Tuning an antibody Fv against a DUF4359 protein

The target is a DUF4359 domain-containing protein from Aquimarina, possibly just one domain of it: MKPKLQTILLAISTILLGGLAYWHYLEANFSAKVIKDRELTITNYKKVINAMGRSGDISVKKLKTELRKEFDVDEKPGYNDYAKEYYYVLYPKKYEVNSREIWDFRGLELILDEEKAFKTITMYKP

The starting binder is an antibody Fv with a heavy chain (HC) and a light chain (LC): VH: EVQLQESGPSLVKPSQTLSLTCSVTGDSITRDIWNWIRKFPGNKLEYMGYILSKDITDYNPSLKSRISITRDTSKNQYYLQLNSVTTEDTATYYCARLTYSEGMAYWGQGTTLTVSS VL: DVLMTQTPLSLPVSLGDQASISCRSSQSLLDSDGFNMLEWYLQKPGQSPKLLIYKASNRYSGVPDRFSGSGSGTDFTLKISRVEAEDLGVYYCFQALFAPLTFGAGTKLELK

Here is the predicted structure of the unmutated complex.
């Protein structure tokens, strides 16, 4: 039954090669998306870090002044009644849309507690 | 409960500028995408543009030279300005909120504008 | 611009019929997170448009289960399993992915 063994080995080899081709496709598509998201995120975090460095502390008033050099920041915050938090949405002033998708940008939110003190900065997607 | 309401003139003469206000209650306009849409006689809907932030807007290219969308977060209002109108701008104008999670679930009731000499 | 082609433009029905409306986009509406950013709206005379379906297949809250959306990429369908009088009006598909955002031309659902 030499032909049966050769047929089995060929079938196994074909399945393995098909699986490797599919895995490569997934890696390429996943890696490209991850790289893009990472680049956008890094750019926005660099702007925040530079604003914090220029402020010299975590004073929200000073932080807003520095953030307005890089971001479009409203005069008044929004309020999330469920979370009991104030928020400012941070959109980069030079928002370049190289993507054709309107949802592909990565913004940030400045989150304040109920006393309007700094709490955290998080990612924002509308 | 989010509510939107359009306000502005019902009649404008050709070559004039249309100015409309969308007043929003029940949520802040500092989040999400805030839109202007119009419906022509004959039931054609046209997406006009949106505002996302003070400096982030996008306009239908067919209107780009004539349209401006702005907002005032202290009044929780956003605005449409359309320059150099013609009778072809006669339509019902809507404001609407667009979200990634659920599309445009909230619309104003619409305001009808006639452009006539 | 993404072109949205609806067919048919007019759909005469009897009450209780099944109705099917097609929407085709000139570009894929599958976004980078895997959602088809296609929406269906109904506008009845004298009313604002109402959201029926978002992300191709999700019924908005309060929309009867006789409405269903399907499709992927460039080819989408809205089905009404049993047309009722309150379903009459103009149906629009809308792509919410690429600027400028665009509507289909509309499909008027009307009695024979």
């Amino acid at each position: 039954m030499k032909p049966k063994l050769q047929t089995i080995l060929l079938a196994i080899s074909t399945i393995l090669l098909g699986g490797l081709a599919y895995w490569h496709y997934l890696e390429a598509n996943f890696s490209a998306k991850v790289i893009k998201d990472r680049e956008l995120t890094i750019t926005n975090y660099k702007k925040v870090i530079n604003a914090m460095g220029r402020s010299g502390d975590i004073s929200v008033k000073k932080l807003k002044t520095e953030l307005r050099k890089e971001f479009d920041v409203d005069e008044k915050p929004g309020y999330n009644d469920y979370a009991k938090e104030y928020y400012y949405v941070l959109y980069p002033k030079k928002y370049e849309v190289n993507s054709r998708e309107i949802w592909d940008f990565r913004g940030l939110e400045l989150i304040l507690d109920e006393e309007k003190a700094f709490k955290t900065i998080t990612m924002y997607k509308p | 409960e989010v509510q939107l309401q359009e306000s502005g003139p019902s009649l404008v003469k050709p070559s004039q500028t249309l100015s409309l206000t969308c007043s929003v209650t029940g949520d802040s306009i500092t989040r999400d995408i805030w839109n202007w849409i119009r419906k022509f006689p004959g039931n054609k809907l046209e997406y006009m543009g949106y505002i996302l932030s003070k400096d982030i807007t996008d306009y239908n290219p067919s209107l780009k030279s004539r349209i401006s969308i702005t907002r005032d977060t202290s009044k929780n209002q956003y605005y449409l300005q359309l320059n150099s109108v013609t009778t072809e701008d006669t339509a019902t104008y809507y404001c609407a909120r667009l979200t990634y999670s659920e599309g445009m679930a909230y619309w104003g009731q619409g305001t009808t504008l006639t452009v006539s000499s | 611009d993404v072109l949205m082609t609806q067919t048919p433009l007019s759909l005469p029905v009897s009450l209780g019929d099944q109705a099917s409306i097609s929407c085709r986009s000139s570009q894929s509406l599958l976004d980078s997170d895997g959602f088809n950013m296609l929406e269906w709206y109904l506008q009845k005379p004298g009313q604002s448009p109402k959201l029926l379906i978002y992300k191709a297949s999700n019924r908005y809250s309060g929309v009867p289960d006789r409405f269903s959306g399907s499709g992927s990429g460039t080819d989408f369908t809205l089905k009404i399993s049993r047309v009722e009088a309150e379903d009459l009006g103009v149906y629009y598909c809308f792509q919410a992915l690429f600027a400028p955002l665009t509507f289909g031309a509309g499909t008027k659902l009307e009695l024979k």

Numbering is sequential along each chain, and residues without an HC or LC label belong to the target. All structures and effects come from comparing computed models, not from measurements.

The site combines strands and loops. HC CDR-H1 lies against Y87, E109 and Y124, while CDR-H2 meets D72, Y91, Y95 and F105. LC CDR-L3 follows the loop from R100 to W103, and both chains touch W103. The starting design is the first lead.

HC Y50, in CDR-H2, only grazes I102. Does HC Y50K send predicted binding up, down, or leave it flat?

Result: Flat. The lysine also just brushes I102. Nearby contacts shift, including the loss of HC S53's hydrogen bond to D72, but position 50 seems too loosely engaged for this swap to matter.

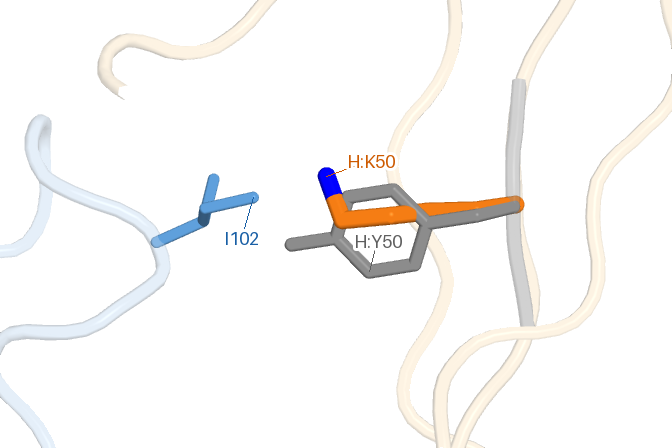
HC Y50K beside target I102, with the old binder laid onto the new pose, the old side chain gray, the new one orange and target residues blue. Only one of the repeated predictions is pictured each time, with dashes for its possible hydrogen bonds; only those that persist from model to model count as bonds in the text.

LC D31, in CDR-L1, has a faint contact with E101. Is LC D31E predicted to bind better than the current lead?

Result: No, they are on par. The glutamate finds no steady partner, probably because a longer acid has nothing to gain beside an acidic target residue.

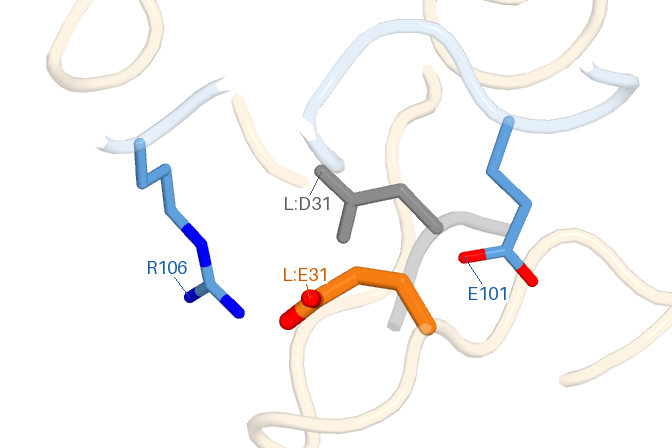
LC D31E with target E101 and R106.

HC Y100, in CDR-H3, packs against W103 and K125, while LC S32, in CDR-L1, skims E101 and D104. Is HC Y100F with LC S32A modelled as stronger, weaker, or unchanged in binding?

Result: No change. Phenylalanine keeps the tyrosine's partners, and alanine only brushes K33 and V34. Neither hydroxyl appears essential in this design.

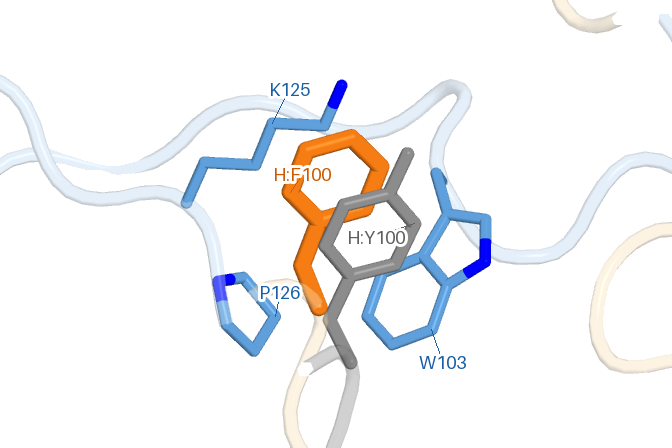
HC Y100F with target W103, K125 and P126.

HC T30, in CDR-H1, lightly touches D74, K76, G78, Y87 and V89. Does HC T30I gain or lose predicted affinity?

Result: It gains by a large margin and becomes the current lead. Isoleucine packs against G78, Y87 and V89, and its backbone hydrogen-bonds to Y91. HC D27 and HC R31 also gain hydrogen bonds to Y87, although HC L52 loses some packing. The larger, nonpolar side chain likely fills a hydrophobic patch that threonine hardly reached.

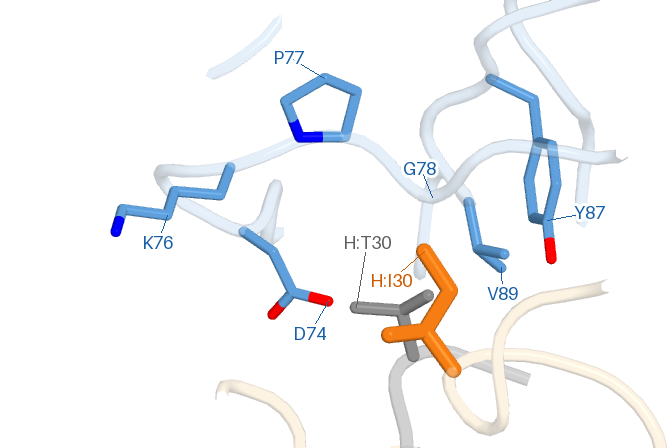
HC T30I with target D74, K76, P77, G78, Y87 and V89.

HC I33, in CDR-H1, rests on W103, and LC Y60, in CDR-L2, has no steady target contact. Is predicted binding up, down, or flat for HC I33L with LC Y60H?

Result: Down. Leucine keeps W103 and reaches P126, while histidine stays out of contact. HC K54 loses its salt bridge to D72 and HC S53 its hydrogen bond to Y91. Those losses may explain the drop, but neither mutation can be blamed separately.

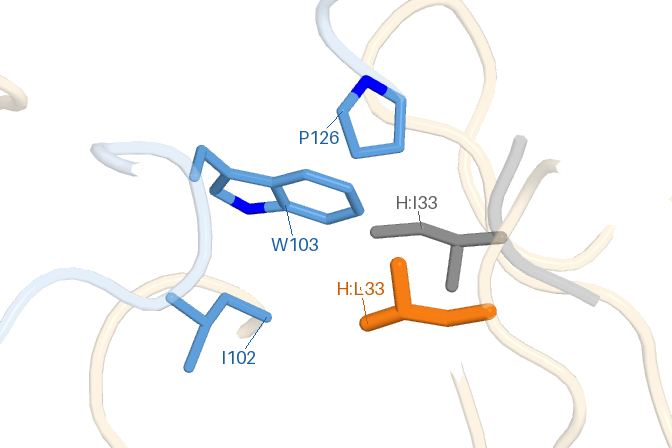
HC I33L with target I102, W103 and P126.

In CDR-L3, LC L97 packs against E101 and shares a backbone hydrogen bond with I102, while LC A99 grazes R100 and I102. Do LC L97W and LC A99H together make a better predicted binder?

Result: No, a poorer one. Tryptophan adds packing on W103 and histidine bonds backbone to backbone with R100, but LC S32 loses its hydrogen bonds to E101. The bulkier pair may disturb how the LC sits on this loop.

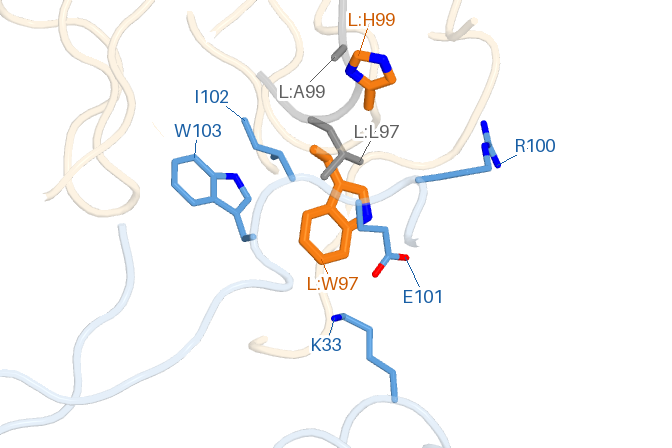
LC L97W and LC A99H with target K33, R100, E101, I102 and W103.

HC R31, in CDR-H1, forms a salt bridge with E109, hydrogen-bonds to Y87 and packs against Y87 and Y124. HC I33 lies on W103. Is HC R31F with HC I33W predicted to be stronger, weaker, or no different?

Result: A much weaker predicted binder. The model cannot place this variant reliably, so its contacts are unknown. Phenylalanine cannot form the salt bridge and tryptophan may crowd W103, and either could be responsible.

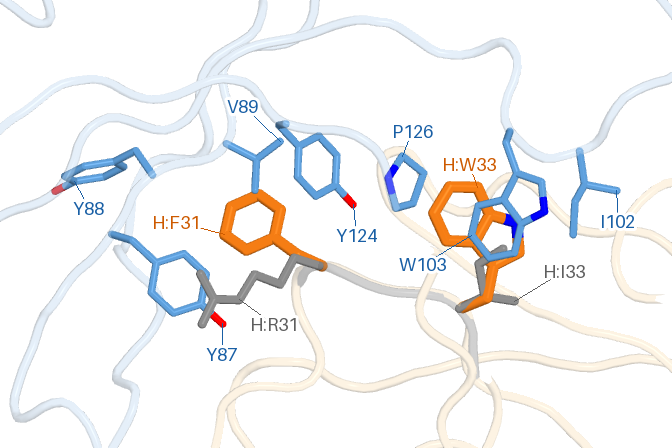
HC R31F and HC I33W laid onto the earlier design's pose, with target residues including Y87, W103 and Y124.

HC T99, in CDR-H3, skims W103 and P126, and LC L97 holds E101 and I102. Does HC T99V with LC L97S gain or lose modelled affinity?

Result: Neither, it is about unchanged. Valine remains peripheral, and serine gives up the leucine's firm contacts. LC A99 gains a backbone hydrogen bond with R100 and HC Y50 packs against I102, which may compensate.

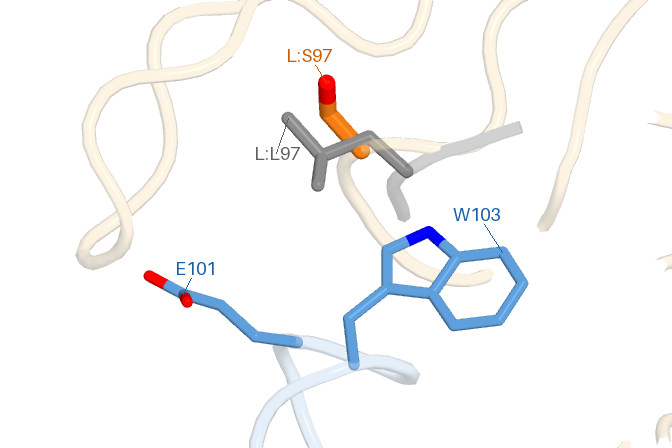
LC L97S with target E101 and W103.

HC I33 packs against W103, while HC D55, in CDR-H2, has no steady partner in the current lead. Does HC I33L with HC D55R move predicted binding up, down, or nowhere?

Result: Up, and both mutations enter the current lead. Leucine touches W103 and P126. Arginine packs against D72 and forms a salt bridge with it, despite lying near the positive K93, and HC L52 gains contacts with Y91. Matching the charge of D72 is a plausible reason, though this variant cannot divide the credit.

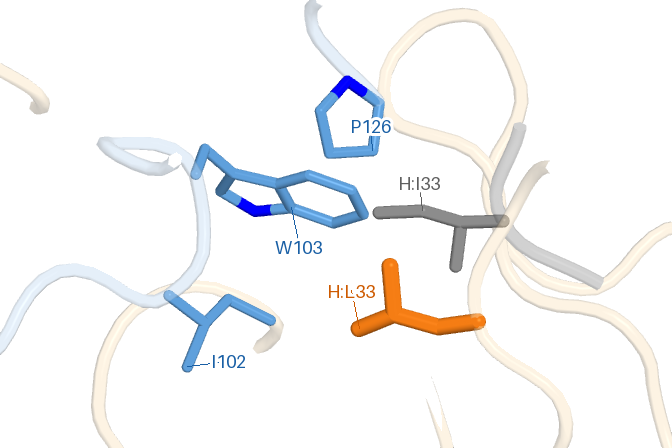
HC I33L with target I102, W103 and P126.

HC Y100 rests on W103, and LC F98, in CDR-L3, packs against R100 and E101. Is HC Y100K with LC F98S expected to outperform the current lead?

Result: Yes, it is the better predicted binder, and both mutations carry forward. Lysine still packs against W103, presumably through its carbon chain. Serine packs against R100 and hydrogen-bonds to its backbone, while LC A99 gains packing and a backbone hydrogen bond with S99. CDR-L3 may now fit the target loop more closely, but neither mutation is tested alone.

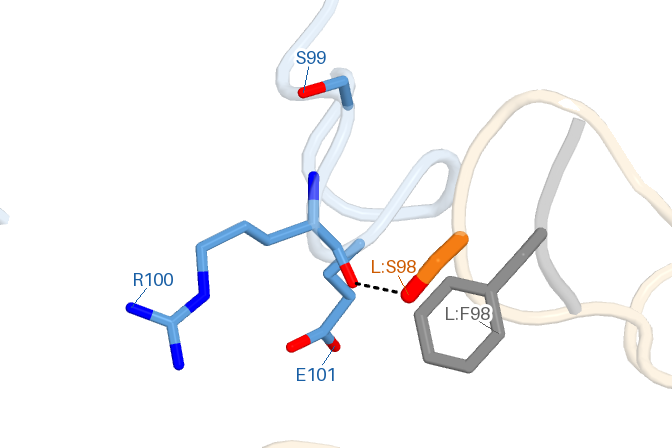
LC F98S with target S99, R100 and E101.

HC D32, in CDR-H1, makes a backbone hydrogen bond to Y124. Is HC D32A modelled as a stronger binder, a weaker one, or no change?

Result: A weaker binder. The backbone bond survives, and HC I56 loses its packing on F105. The contacts explain little here, though aspartate may help hold the loop in shape.

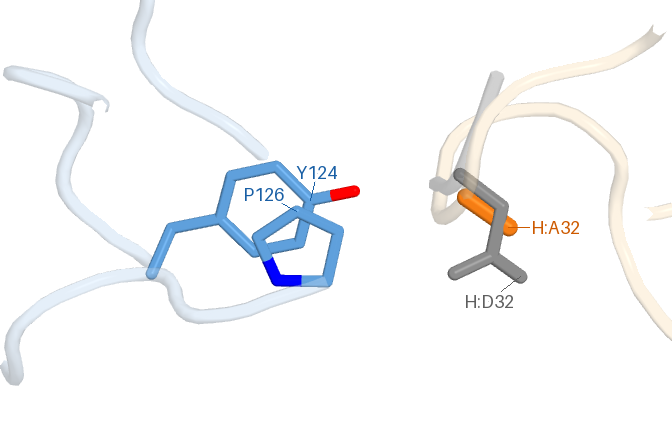
HC D32A with target Y124 and P126.

HC R55 packs against D72 and forms a salt bridge with it, close to K93. Does HC R55D gain or lose predicted affinity?

Result: It loses. The salt bridge and packing disappear, leaving one negative charge next to another. This single reversion supports arginine as a contributor to the earlier gain, most likely by complementing D72.

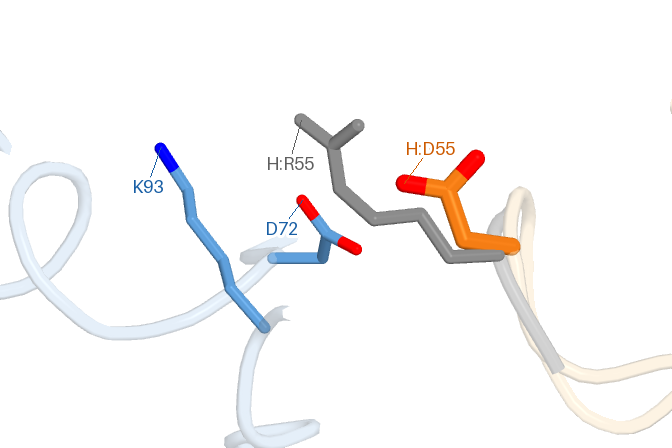
HC R55D with target D72 and K93.

HC L52, in CDR-H2, packs against Y91 and F105 and makes a backbone hydrogen bond to Y91. HC L98, in CDR-H3, lies on W103. Is computed binding up, down, or flat for HC L52Y with HC L98A?

Result: Sharply down. Both new residues keep their packing partners, but the backbone bonds from HC 52 to Y91 and from HC D32 to Y124 vanish, as does LC M37's packing on W103. New contacts elsewhere do not make up for this. Tyrosine may be too bulky, alanine too small, or both.

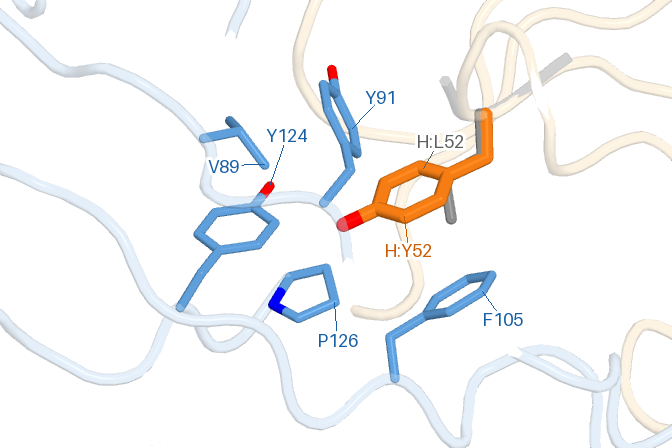
HC L52Y with target V89, Y91, F105, Y124 and P126.

HC R31 pairs with E109 and packs against Y87 and Y124, while HC Y50 brushes V97 and I102. Is HC R31E with HC Y50D predicted to beat the current lead?

Result: No, it is far poorer, and the model finds no dependable binding position. Glutamate would face the like-charged E109. Both variants that remove HC R31 fare badly, which suggests it is an anchor, although each carries a second mutation.

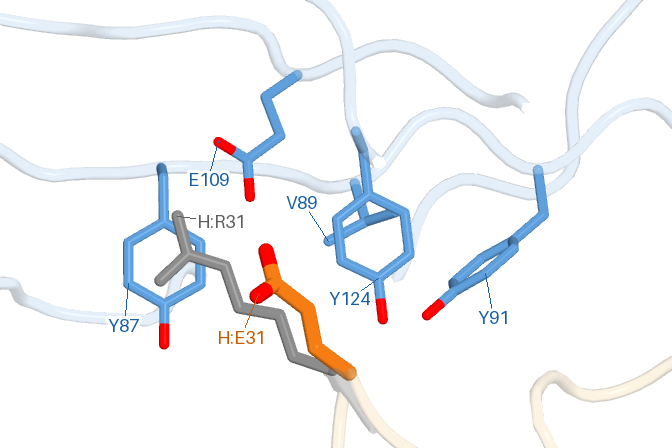
HC R31E laid onto the earlier design's pose, with target Y87, V89, Y91, E109 and Y124.

HC D58, in CDR-H2, grazes V97, and LC S98 packs against R100 and hydrogen-bonds to its backbone. Is HC D58I with LC S98L predicted to bind more strongly, more weakly, or the same?

Result: No change. Isoleucine finds no steady contact. Leucine trades the serine's hydrogen bond for packing on E101, while LC Q27 and LC A99 gain hydrogen bonds with R100. The exchanges seem to balance, so serine is apparently not the only workable choice.

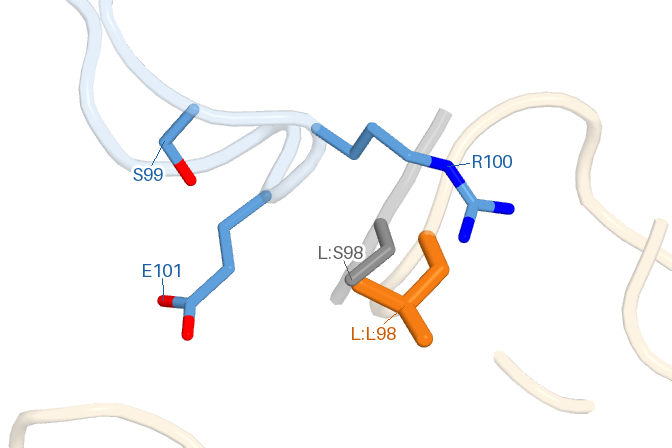
LC S98L with target S99, R100 and E101.

The best design overall carries HC T30I, HC I33L, HC D55R, HC Y100K and LC F98S. It is predicted to bind far better than the start, with moderate confidence in the modelled interface.

Its sequence is: VH: EVQLQESGPSLVKPSQTLSLTCSVTGDSIIRDLWNWIRKFPGNKLEYMGYILSKRITDYNPSLKSRISITRDTSKNQYYLQLNSVTTEDTATYYCARLTKSEGMAYWGQGTTLTVSS VL: DVLMTQTPLSLPVSLGDQASISCRSSQSLLDSDGFNMLEWYLQKPGQSPKLLIYKASNRYSGVPDRFSGSGSGTDFTLKISRVEAEDLGVYYCFQALSAPLTFGAGTKLELK

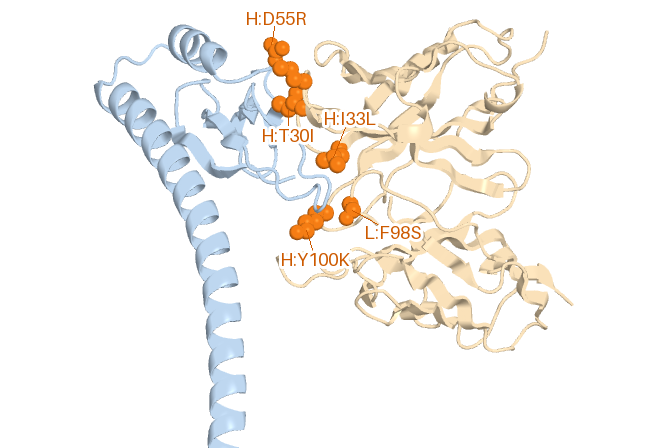
The whole final complex, with the target pale blue, the binder pale orange and side chains that differ from the start as orange spheres.

Against this target, the predictions favor a branched hydrophobic residue at HC 30 to cover Y87 and V89, arginine at HC 55 to meet D72, and aspartate at HC 32. With less certainty, they favor keeping arginine at HC 31 opposite E109, leucine at HC 52 against Y91 and F105, and medium-sized aliphatic residues at HC 33 and HC 98 around W103. HC 100 reaches W103 with either a ring or a lysine. LC CDR-L3 follows S99 to W103 largely through backbone hydrogen bonds, with room for serine or leucine at LC 98.

The predictions disfavor acids facing D72 or E109. They also caution against larger rings at HC 31, HC 33, HC 52, LC 97 and LC 99, though that evidence comes only from paired mutations. Swaps at loosely engaged positions such as HC 50 and LC 31 offer no predicted gain.